# Reading a binder surface on adenylyl-sulfate kinase, one mutation at a time

The site's only phenylalanine sits in a loop of the target, adenylyl-sulfate kinase, and offers a binder a flat aromatic face beside a patch of greasy helix. Charged residues surround that patch, so a binder has to satisfy both kinds of chemistry. The binder here is a small three-helix protein, changed step by step, with each variant compared with the best design so far, the incumbent. A structure prediction model supplies both the structures and the effects on binding: they are presumably reasonable guesses, not measurements.

Target sequence: MKQKKVFVVWLTGVSGAGKSTLANLLKQQLDARGLRTYLLDGDTLRNGLNQDLGFSDADRRENIRRTAEVARLMMDAGFIVIAALISPFRDARSRARARFAPGTFIEVFVDVALEVAEARDPKGLYVLARQGAIPQFTGIGSAYENPLSPEVHVRTAETSPSECIATIMQKLPLDTDVGAP

Starting binder sequence: DDDDDDDDEEEEEEEERERDEAILEEIAKEFRKGKDYREKLQKGLKRLKGFKQLRWLRLILEEALKQYQ

A model of the two together, with the target as the first chain:
């Protein structure tokens, strides 16, 4: 039986960077190739199963830890995992990476200038953060620590979603095209 | 000179993480007994049922099993 390579694509970036858009498009492309994928959306998990977690630095670190452990289990079940969450801290992302075999953690920095993310403001949260209503909002009242050596770096203000996905796809460790007829 | 009043809290968090990781290892062992992804998820979920911890994981595995019949 031929063993499929499994890995996690970990999209990190500030709110409004385009992580969910890219994660969904990536899943669609991998699914269309016949690959088995599982999407972990940090916002969805935080709103559902992680409702006990707030926005403190400790809660953000726990969210990263939980996401990494779920990704590991789903990979053991044979899924390629797409994880999309802010994950603002380098040490927490490094600890998450350490839970995976070398070459199986594909960090994607979904990069956008803060000004562009604020202009997008899809949830109205940047306005509230600037007014002081959200004192620990990432990028305003709490730090986002840019990845220093991500496997993929995309700039969503300058690059279309399609081009971003093409760049990401080029870096995935796909040894064979399972979905190619 | 700064006392780290978080020492006990950090130690308790580390112990909880170690416990969680041990449970997750048990789940992974059950996964590896399955011959396909459905059986892996079913065996893992059955094993997780025997623990009180990681309720958030239980719900995720149940959703995955429904989604990938």
């Amino acid at each position: 039986m031929k063993q499929k390579k499994v890995f996690v694509v970990w999209l990190t970036g500030v709110s409004g960077a385009g992580k969910s858009t890219l994660a969904n498009l990536l899943k669609q492309q991998l699914d269309a190739r016949g690959l088995r994928t599982y999407l972990l959306d940090g916002d969805t998990l935080r709103n559902g199963l992680n409702q006990d977690l707030g926005f403190s630095d400790a809660d953000r670190r726990e969210n990263i830890r939980r996401t990494a452990e779920v990704a590991r289990l789903m990979m053991d079940a044979g899924f390629i995992v797409i994880a999309a969450l802010i994950s603002p801290f380098r040490d927490a992302r490094s600890r998450a990476r350490a839970r995976f075999a070398p070459g199986t953690f594909i960090e994607v920095f979904v990069d956008v200038a803060l000004e562009v993310a604020e202009a997008r403001d899809p949830k109205g949260l940047y306005v509230l953060a600037r007014q002081g209503a959200i004192p620990q909002f990432t990028g305003i009242g709490s730090a986002y620590e840019n990845p220093l050596s991500p496997e993929v770096h995309v700039r969503t203000a300058e690059t279309s979603p399609s081009e971003c996905i093409a760049t990401i796809m080029q870096k995935l460790p796909l040894d064979t095209d399972v979905g190619a007829p | 000179d700064d006392d780290d009043d978080d020492d006990d809290e950090e130690e308790e968090e580390e112990e909880e993480r170690e416990r969680d990781e041990a449970i997750l290892e048990e789940i992974a062992k059950e996964f590896r007994k399955g011959k396909d992804y459905r059986e892996k998820l079913q065996k893992g979920l059955k094993r997780l049922k025997g623990f009180k911890q990681l309720r958030w994981l239980r719900l995720i595995l149940e959703e995955a099993l429904k989604q990938y019949q």

The phenylalanine is F79. Near it, the target's L73, V70 and M74 form the greasy patch, with A77 at its edge. Around them lie the basic residues R36, R65, R66, R72 and R99 and the acidic residues E62, E69 and D76. In the starting design, the binder's helix 1 runs along L73 and the charged residues, helix 2 covers F79, and helix 3 places W56 and I60 over L49 and V70.

## Y37T

The Y37T variant's affinity probably rises well above that of the starting design, so it becomes the incumbent. Binder residue 37 is in helix 2, where Y37 lies against the target's R36 and F79. T37 still touches both and adds a hydrogen bond to the backbone of A77. Nearby, the binder's Y68 now hydrogen-bonds to R36, while L41 loses its contact with M74. A plausible reason is that threonine is small enough to fit here and polar enough to bond to the backbone.

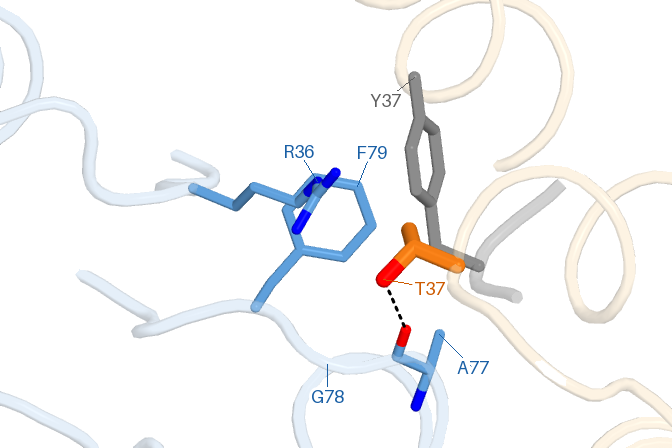
Y37T in close-up, with the old side chain in gray, the new one in orange, and the target's R36, A77, G78 and F79 in blue. Here and below, any dashes link polar atoms that lie close in one sampled model; the text goes by what most predictions agree on, which may be fewer bonds.

## R17E + F31I + Y68L

The binder is altered by R17E, F31I and Y68L together, and its grip on the target is predicted to tighten. The variant becomes the incumbent. In helix 1, R17 lies against the target's R65, a residue of the same charge; E17 removes that clash but comes near the acidic E62. I31 keeps all of F31's contacts, with L73, D76 and A77. In helix 3, L68 still touches R36 but gives up Y68's hydrogen bond to it and its contact with F79. Elsewhere, the binder's R32 forms a salt bridge with D76, and K40 hydrogen-bonds to that residue's backbone. Relief of the repulsion at R65 may contribute, but the three mutations cannot be separated.

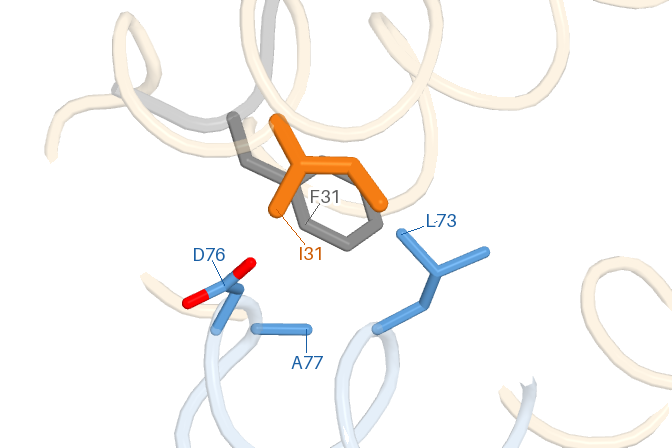
F31I in close-up, beside the target's L73, D76 and A77.

## E21A

The grip of the E21A variant on the target is predicted neither to tighten nor to loosen, and the incumbent stays. E21 is in helix 1 and has no lasting contact with the target in this design; neither does A21. With nothing gained or lost at the interface, a level result is what one would expect.

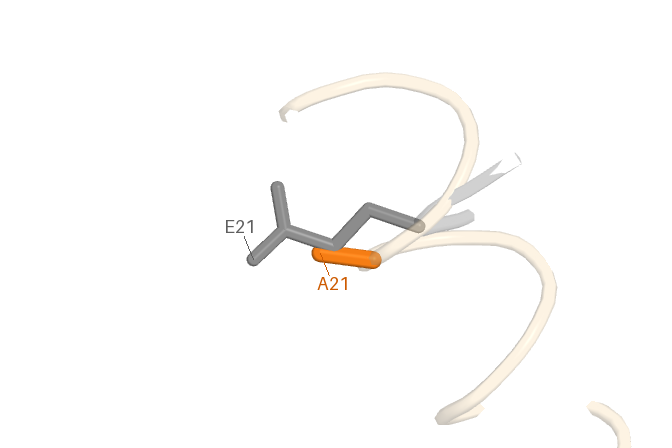
E21A in close-up, with no target residue near enough to be drawn.

## A28L + L41I + L59M

There is reason to expect that A28L, L41I and L59M together make binding to the target much weaker, so the incumbent stays. In helix 1, A28 only grazes the target's L73 and D76, whereas L28 presses against both. In helix 2, I41 keeps L41's contacts with A77 and F79. In helix 3, L59 sits at the fringe of N47, and M59 moves onto G48. The contacts do not explain so large a predicted drop. Crowding by the bulkier L28 is one possibility, but no variant isolates it.

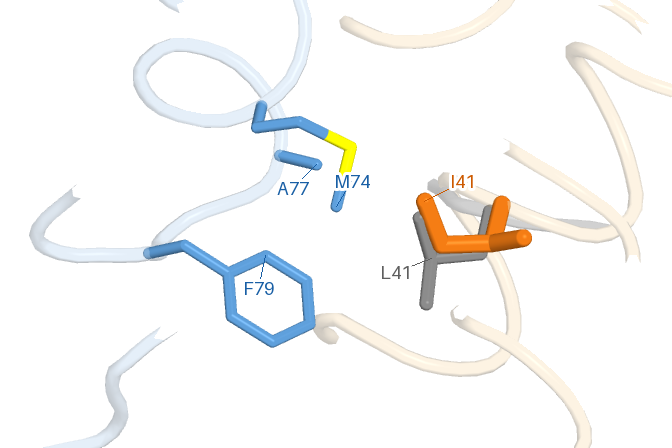
L41I in close-up, beside the target's M74, A77 and F79.

## D20Q

D20Q likely makes the binder neither tighter nor looser than the incumbent, which stays. In helix 1, D20 forms a salt bridge with the target's R65 but also sits near E62, which shares its negative charge. Q20 replaces the salt bridge with a hydrogen bond to R65. Glutamine is neutral, so it may lose some attraction to R65 and some repulsion from E62 in roughly equal measure.

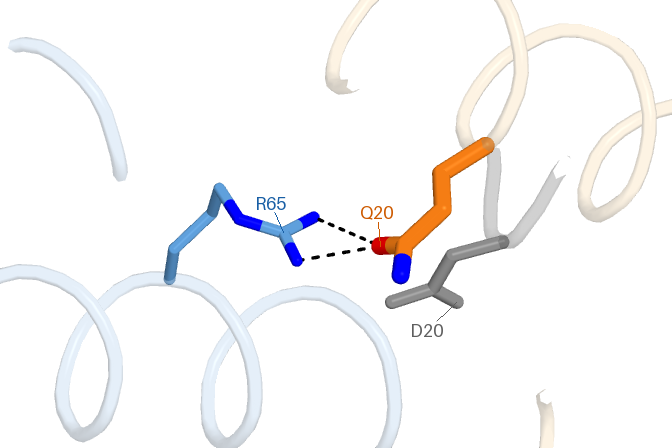
D20Q in close-up, beside the target's R65.

## E15K + L57A

The affinity of the E15K + L57A variant probably rises above the incumbent's, and this design takes its place. Residue 15, in helix 1, touches nothing on the target before or after. In helix 3, L57 lies against L73, while the much smaller A57 only grazes L73 and V70. Other binder residues gain contacts: E25 forms a salt bridge with R72, and R55 hydrogen-bonds to Q51. E21 also moves close to E69, a pairing of like charges. The new polar contacts may outweigh the lost greasy one, though neither mutation can be credited alone.

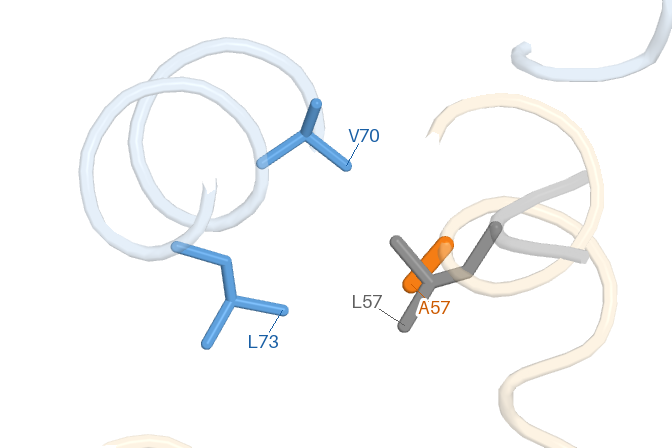
L57A in close-up, beside the target's V70 and L73.

## D1S + K40R + I60V

The binder is altered by D1S, K40R and I60V, and its grip on the target is predicted to stay as it was. The incumbent is kept. Residue 1 is in a loop away from the target. In helix 2, R40 repeats both of K40's contacts: the hydrogen bond to the backbone of D76 and the packing against A77. In helix 3, V60 loses I60's contact with L40 but keeps Y38, L49, V70 and M74. The swaps at 40 and 60 preserve charge and greasiness respectively, which fits the level result.

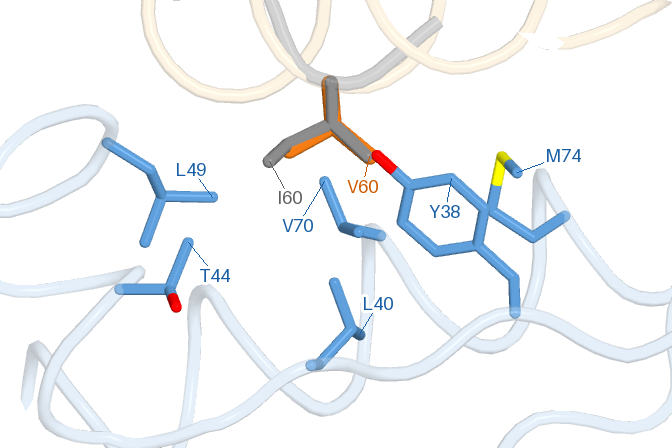
I60V in close-up, beside the target's Y38, L40, T44, L49, V70 and M74.

## E17P + E25M

The grip of the E17P + E25M variant is predicted neither to tighten nor to loosen, so the incumbent stays. Both residues are in helix 1. E17 has a salt bridge with the target's R65 and lies near the like-charged E62; P17 has no lasting contact. E25 has a salt bridge with R72, and M25 has none. The binder's L24 also lets go of L73. Losing two salt bridges at no predicted cost is surprising, and the contacts do not fully account for it. Relief from E62 may offset part of the loss.

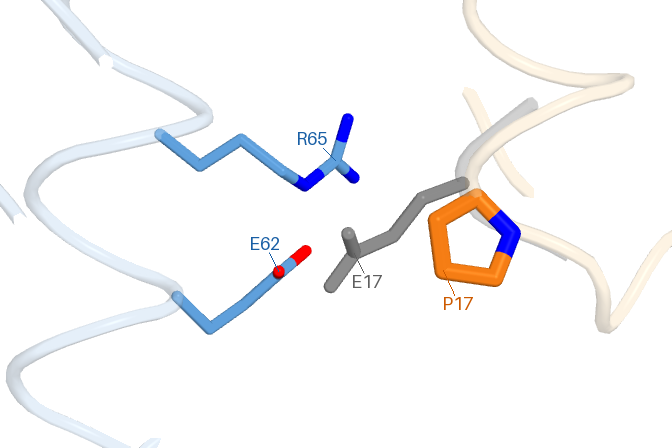
E17P in close-up, beside the target's E62 and R65.

## E17M + T37L + R55M

There is reason to expect that E17M, T37L and R55M together make binding much weaker, and the incumbent stays. M17 still touches R65 but has no charge to pair with it. L37 keeps its hold on R36 and F79 and adds A77, yet loses T37's hydrogen bonds to R36 and to the backbone of A77. M55, in helix 3, loses R55's hydrogen bond to Q51. K40 also drops its bond to the backbone of D76. The likely theme is that greasy side chains cannot replace these polar links, though the share of each mutation is unknown.

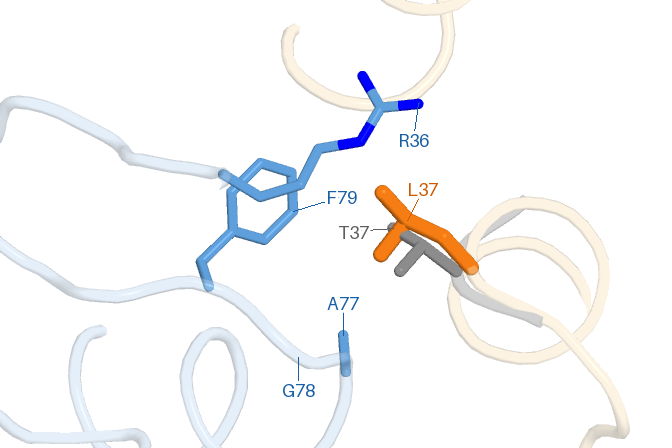
T37L in close-up, beside the target's R36, A77, G78 and F79.

## E21A again

On the present incumbent, E21A likely makes the binder neither tighter nor looser, and the incumbent stays. Here E21 does meet the target: it lies against R99 and near the like-charged E69. A21 only skims R99. Losing a favorable neighbor and an unfavorable one together may explain the balance.

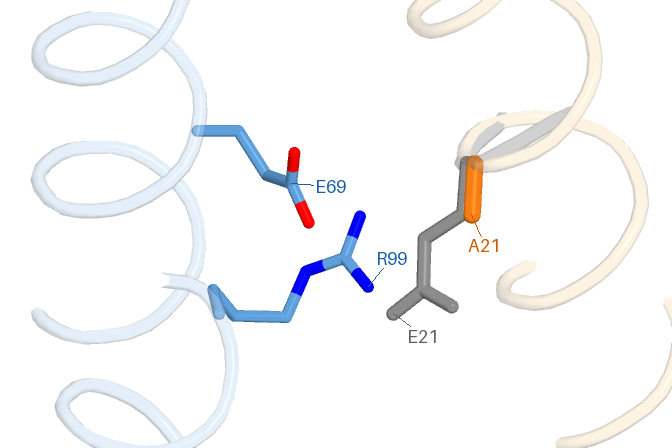
E21A in close-up, beside the target's E69 and R99.

## E17R + W56L + Q67W

The affinity of the E17R + W56L + Q67W variant probably sinks far below the incumbent's, which stays. In the incumbent, E17 pairs with R65, W56 spreads over L49, R66, E69 and V70 from helix 3, and Q67 only skims Y38. For the variant, the model cannot place the new side chains with confidence, so their contacts cannot be read. Loss of tryptophan's broad aromatic surface is a plausible cause, but the other two mutations may share the blame.

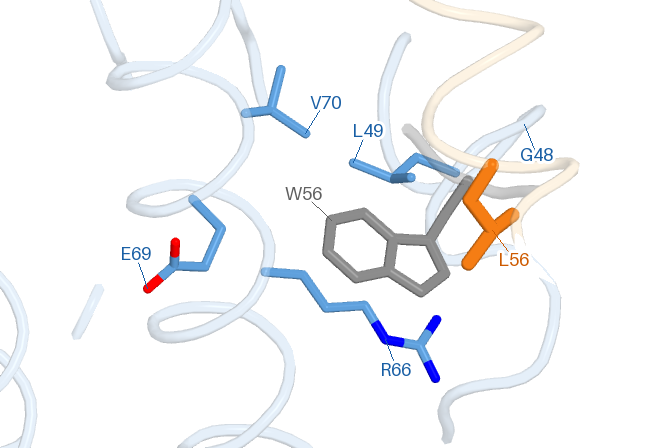
W56L in close-up, beside the target's G48, L49, R66, E69 and V70.

## E25N + K29A

The binder is altered by E25N and K29A, with its grip on the target predicted to be unchanged. The incumbent stays. In helix 1, N25 exchanges E25's salt bridge with R72 for hydrogen bonds to R72 and R99. Residue 29 has no lasting contact either way. In helix 3, R55 loses its bond to Q51, W56 its contact with V70, and L59 its contact with G48. The polar asparagine may make up for these losses.

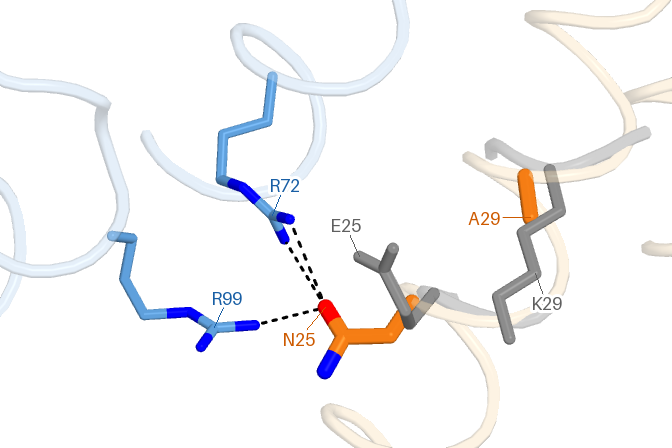
E25N and K29A in close-up, beside the target's R72 and R99.

## L24V + E25N + K52P

The grip of the L24V + E25N + K52P variant is predicted neither to tighten nor to loosen, and the incumbent stays. V24, in helix 1, keeps L24's contacts with E69 and L73. N25 again bonds to R72 and R99. Residue 52 is in a loop clear of the target. I27 gains L73, while R55 loses Q51. Valine is smaller than leucine but equally nonpolar, which may be why it serves here.

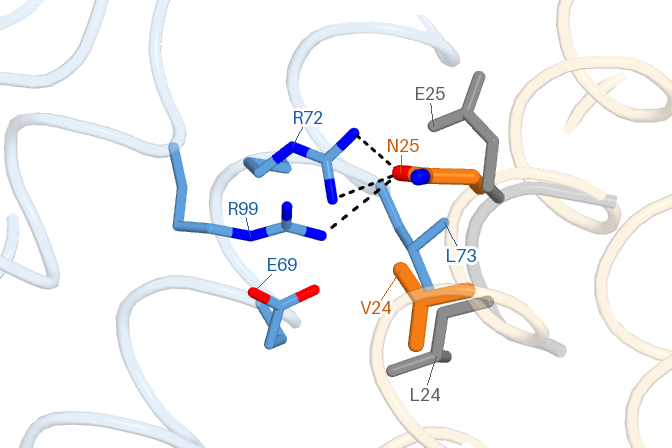
L24V and E25N in close-up, beside the target's E69, R72, L73 and R99.

## E21A + K40R + R55K

There is reason to expect that E21A, K40R and R55K together make binding neither stronger nor weaker, so the incumbent stays. A21 again gives up most of its contact with R99 and its closeness to E69. R40 again matches K40 at D76 and A77. K55 loses R55's hydrogen bond to Q51, apparently without a net penalty. That bond may therefore add little.

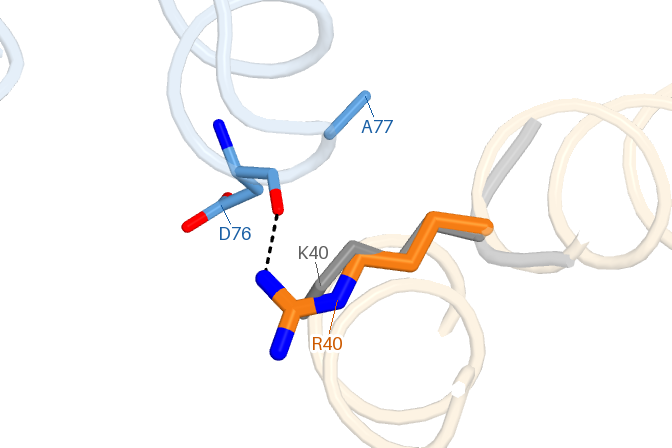
K40R in close-up, beside the target's D76 and A77.

## D20Y

D20Y likely makes the binder looser than the incumbent, which stays. Y20 trades D20's salt bridge with R65 for hydrogen bonds to R65 and E69, and it packs against both. On paper that is more contact, not less. Elsewhere, however, T37 loses its bond to the backbone of A77 and L24 loses L73, although I27 gains L73. The bulk of tyrosine may disturb its neighbors.

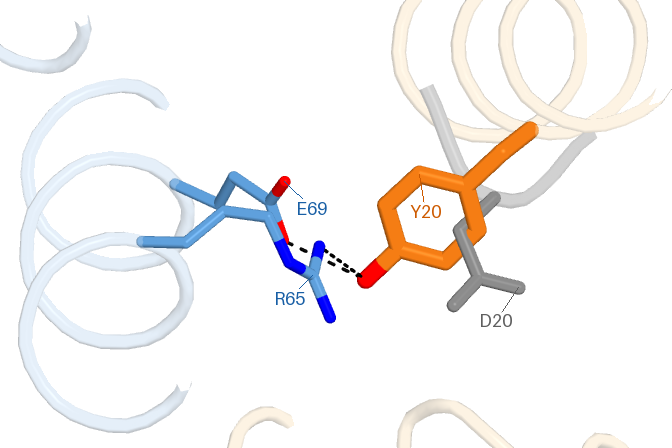
D20Y in close-up, beside the target's R65 and E69.

## The overall best design

The best design is the one that arose at E15K + L57A. It also carries Y37T, R17E, F31I and Y68L, and its predicted binding is far stronger than that of the starting design.

Final binder sequence: DDDDDDDDEEEEEEKEEERDEAILEEIAKEIRKGKDTREKLQKGLKRLKGFKQLRWARLILEEALKQLQ

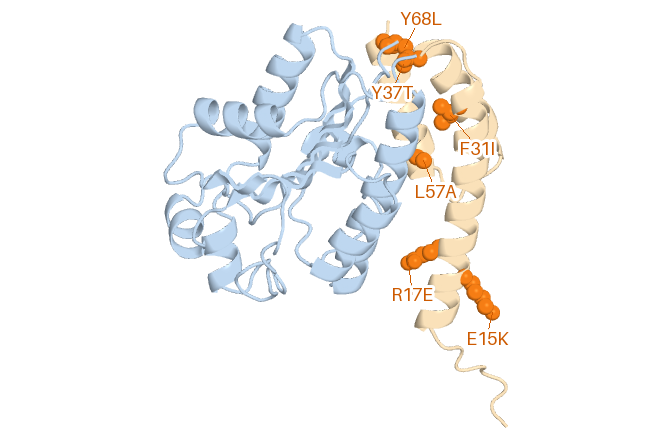
The whole final complex, with the target in pale blue, the binder in pale orange, and the side chains that differ from the start as orange spheres.

## What this target wants from a binder

The predictions favor a greasy core ringed by selective polar contacts. Around L73, V70 and M74, position 24 accepts leucine or valine, and position 60 accepts isoleucine or valine. Isoleucine at 31 and alanine at 57 belong to improved designs, though neither was tested alone. Tryptophan at 56 looks worth keeping for its broad contact, with the caution that W56L was tried only in company.

Beside F79, position 37 gives the clearest lesson: threonine alone brings a large predicted gain over tyrosine, and leucine appears in a much weaker variant. A small side chain that can bond to the backbone of A77 suits this spot. At 40, lysine and arginine both serve, reaching the backbone of D76.

Facing R65, position 20 works as aspartate or glutamine, but tyrosine is predicted to hurt. At 17, glutamate is a sensible choice, although proline is tolerated alongside E25M; arginine risks repulsion from R65. Positions 21, 25 and 55 are forgiving, so their polar contacts should not be overvalued. The main things to avoid are trading away several polar links at once for greasy side chains and adding bulk where a small residue already fits. A longer list of contacts does not guarantee stronger predicted binding.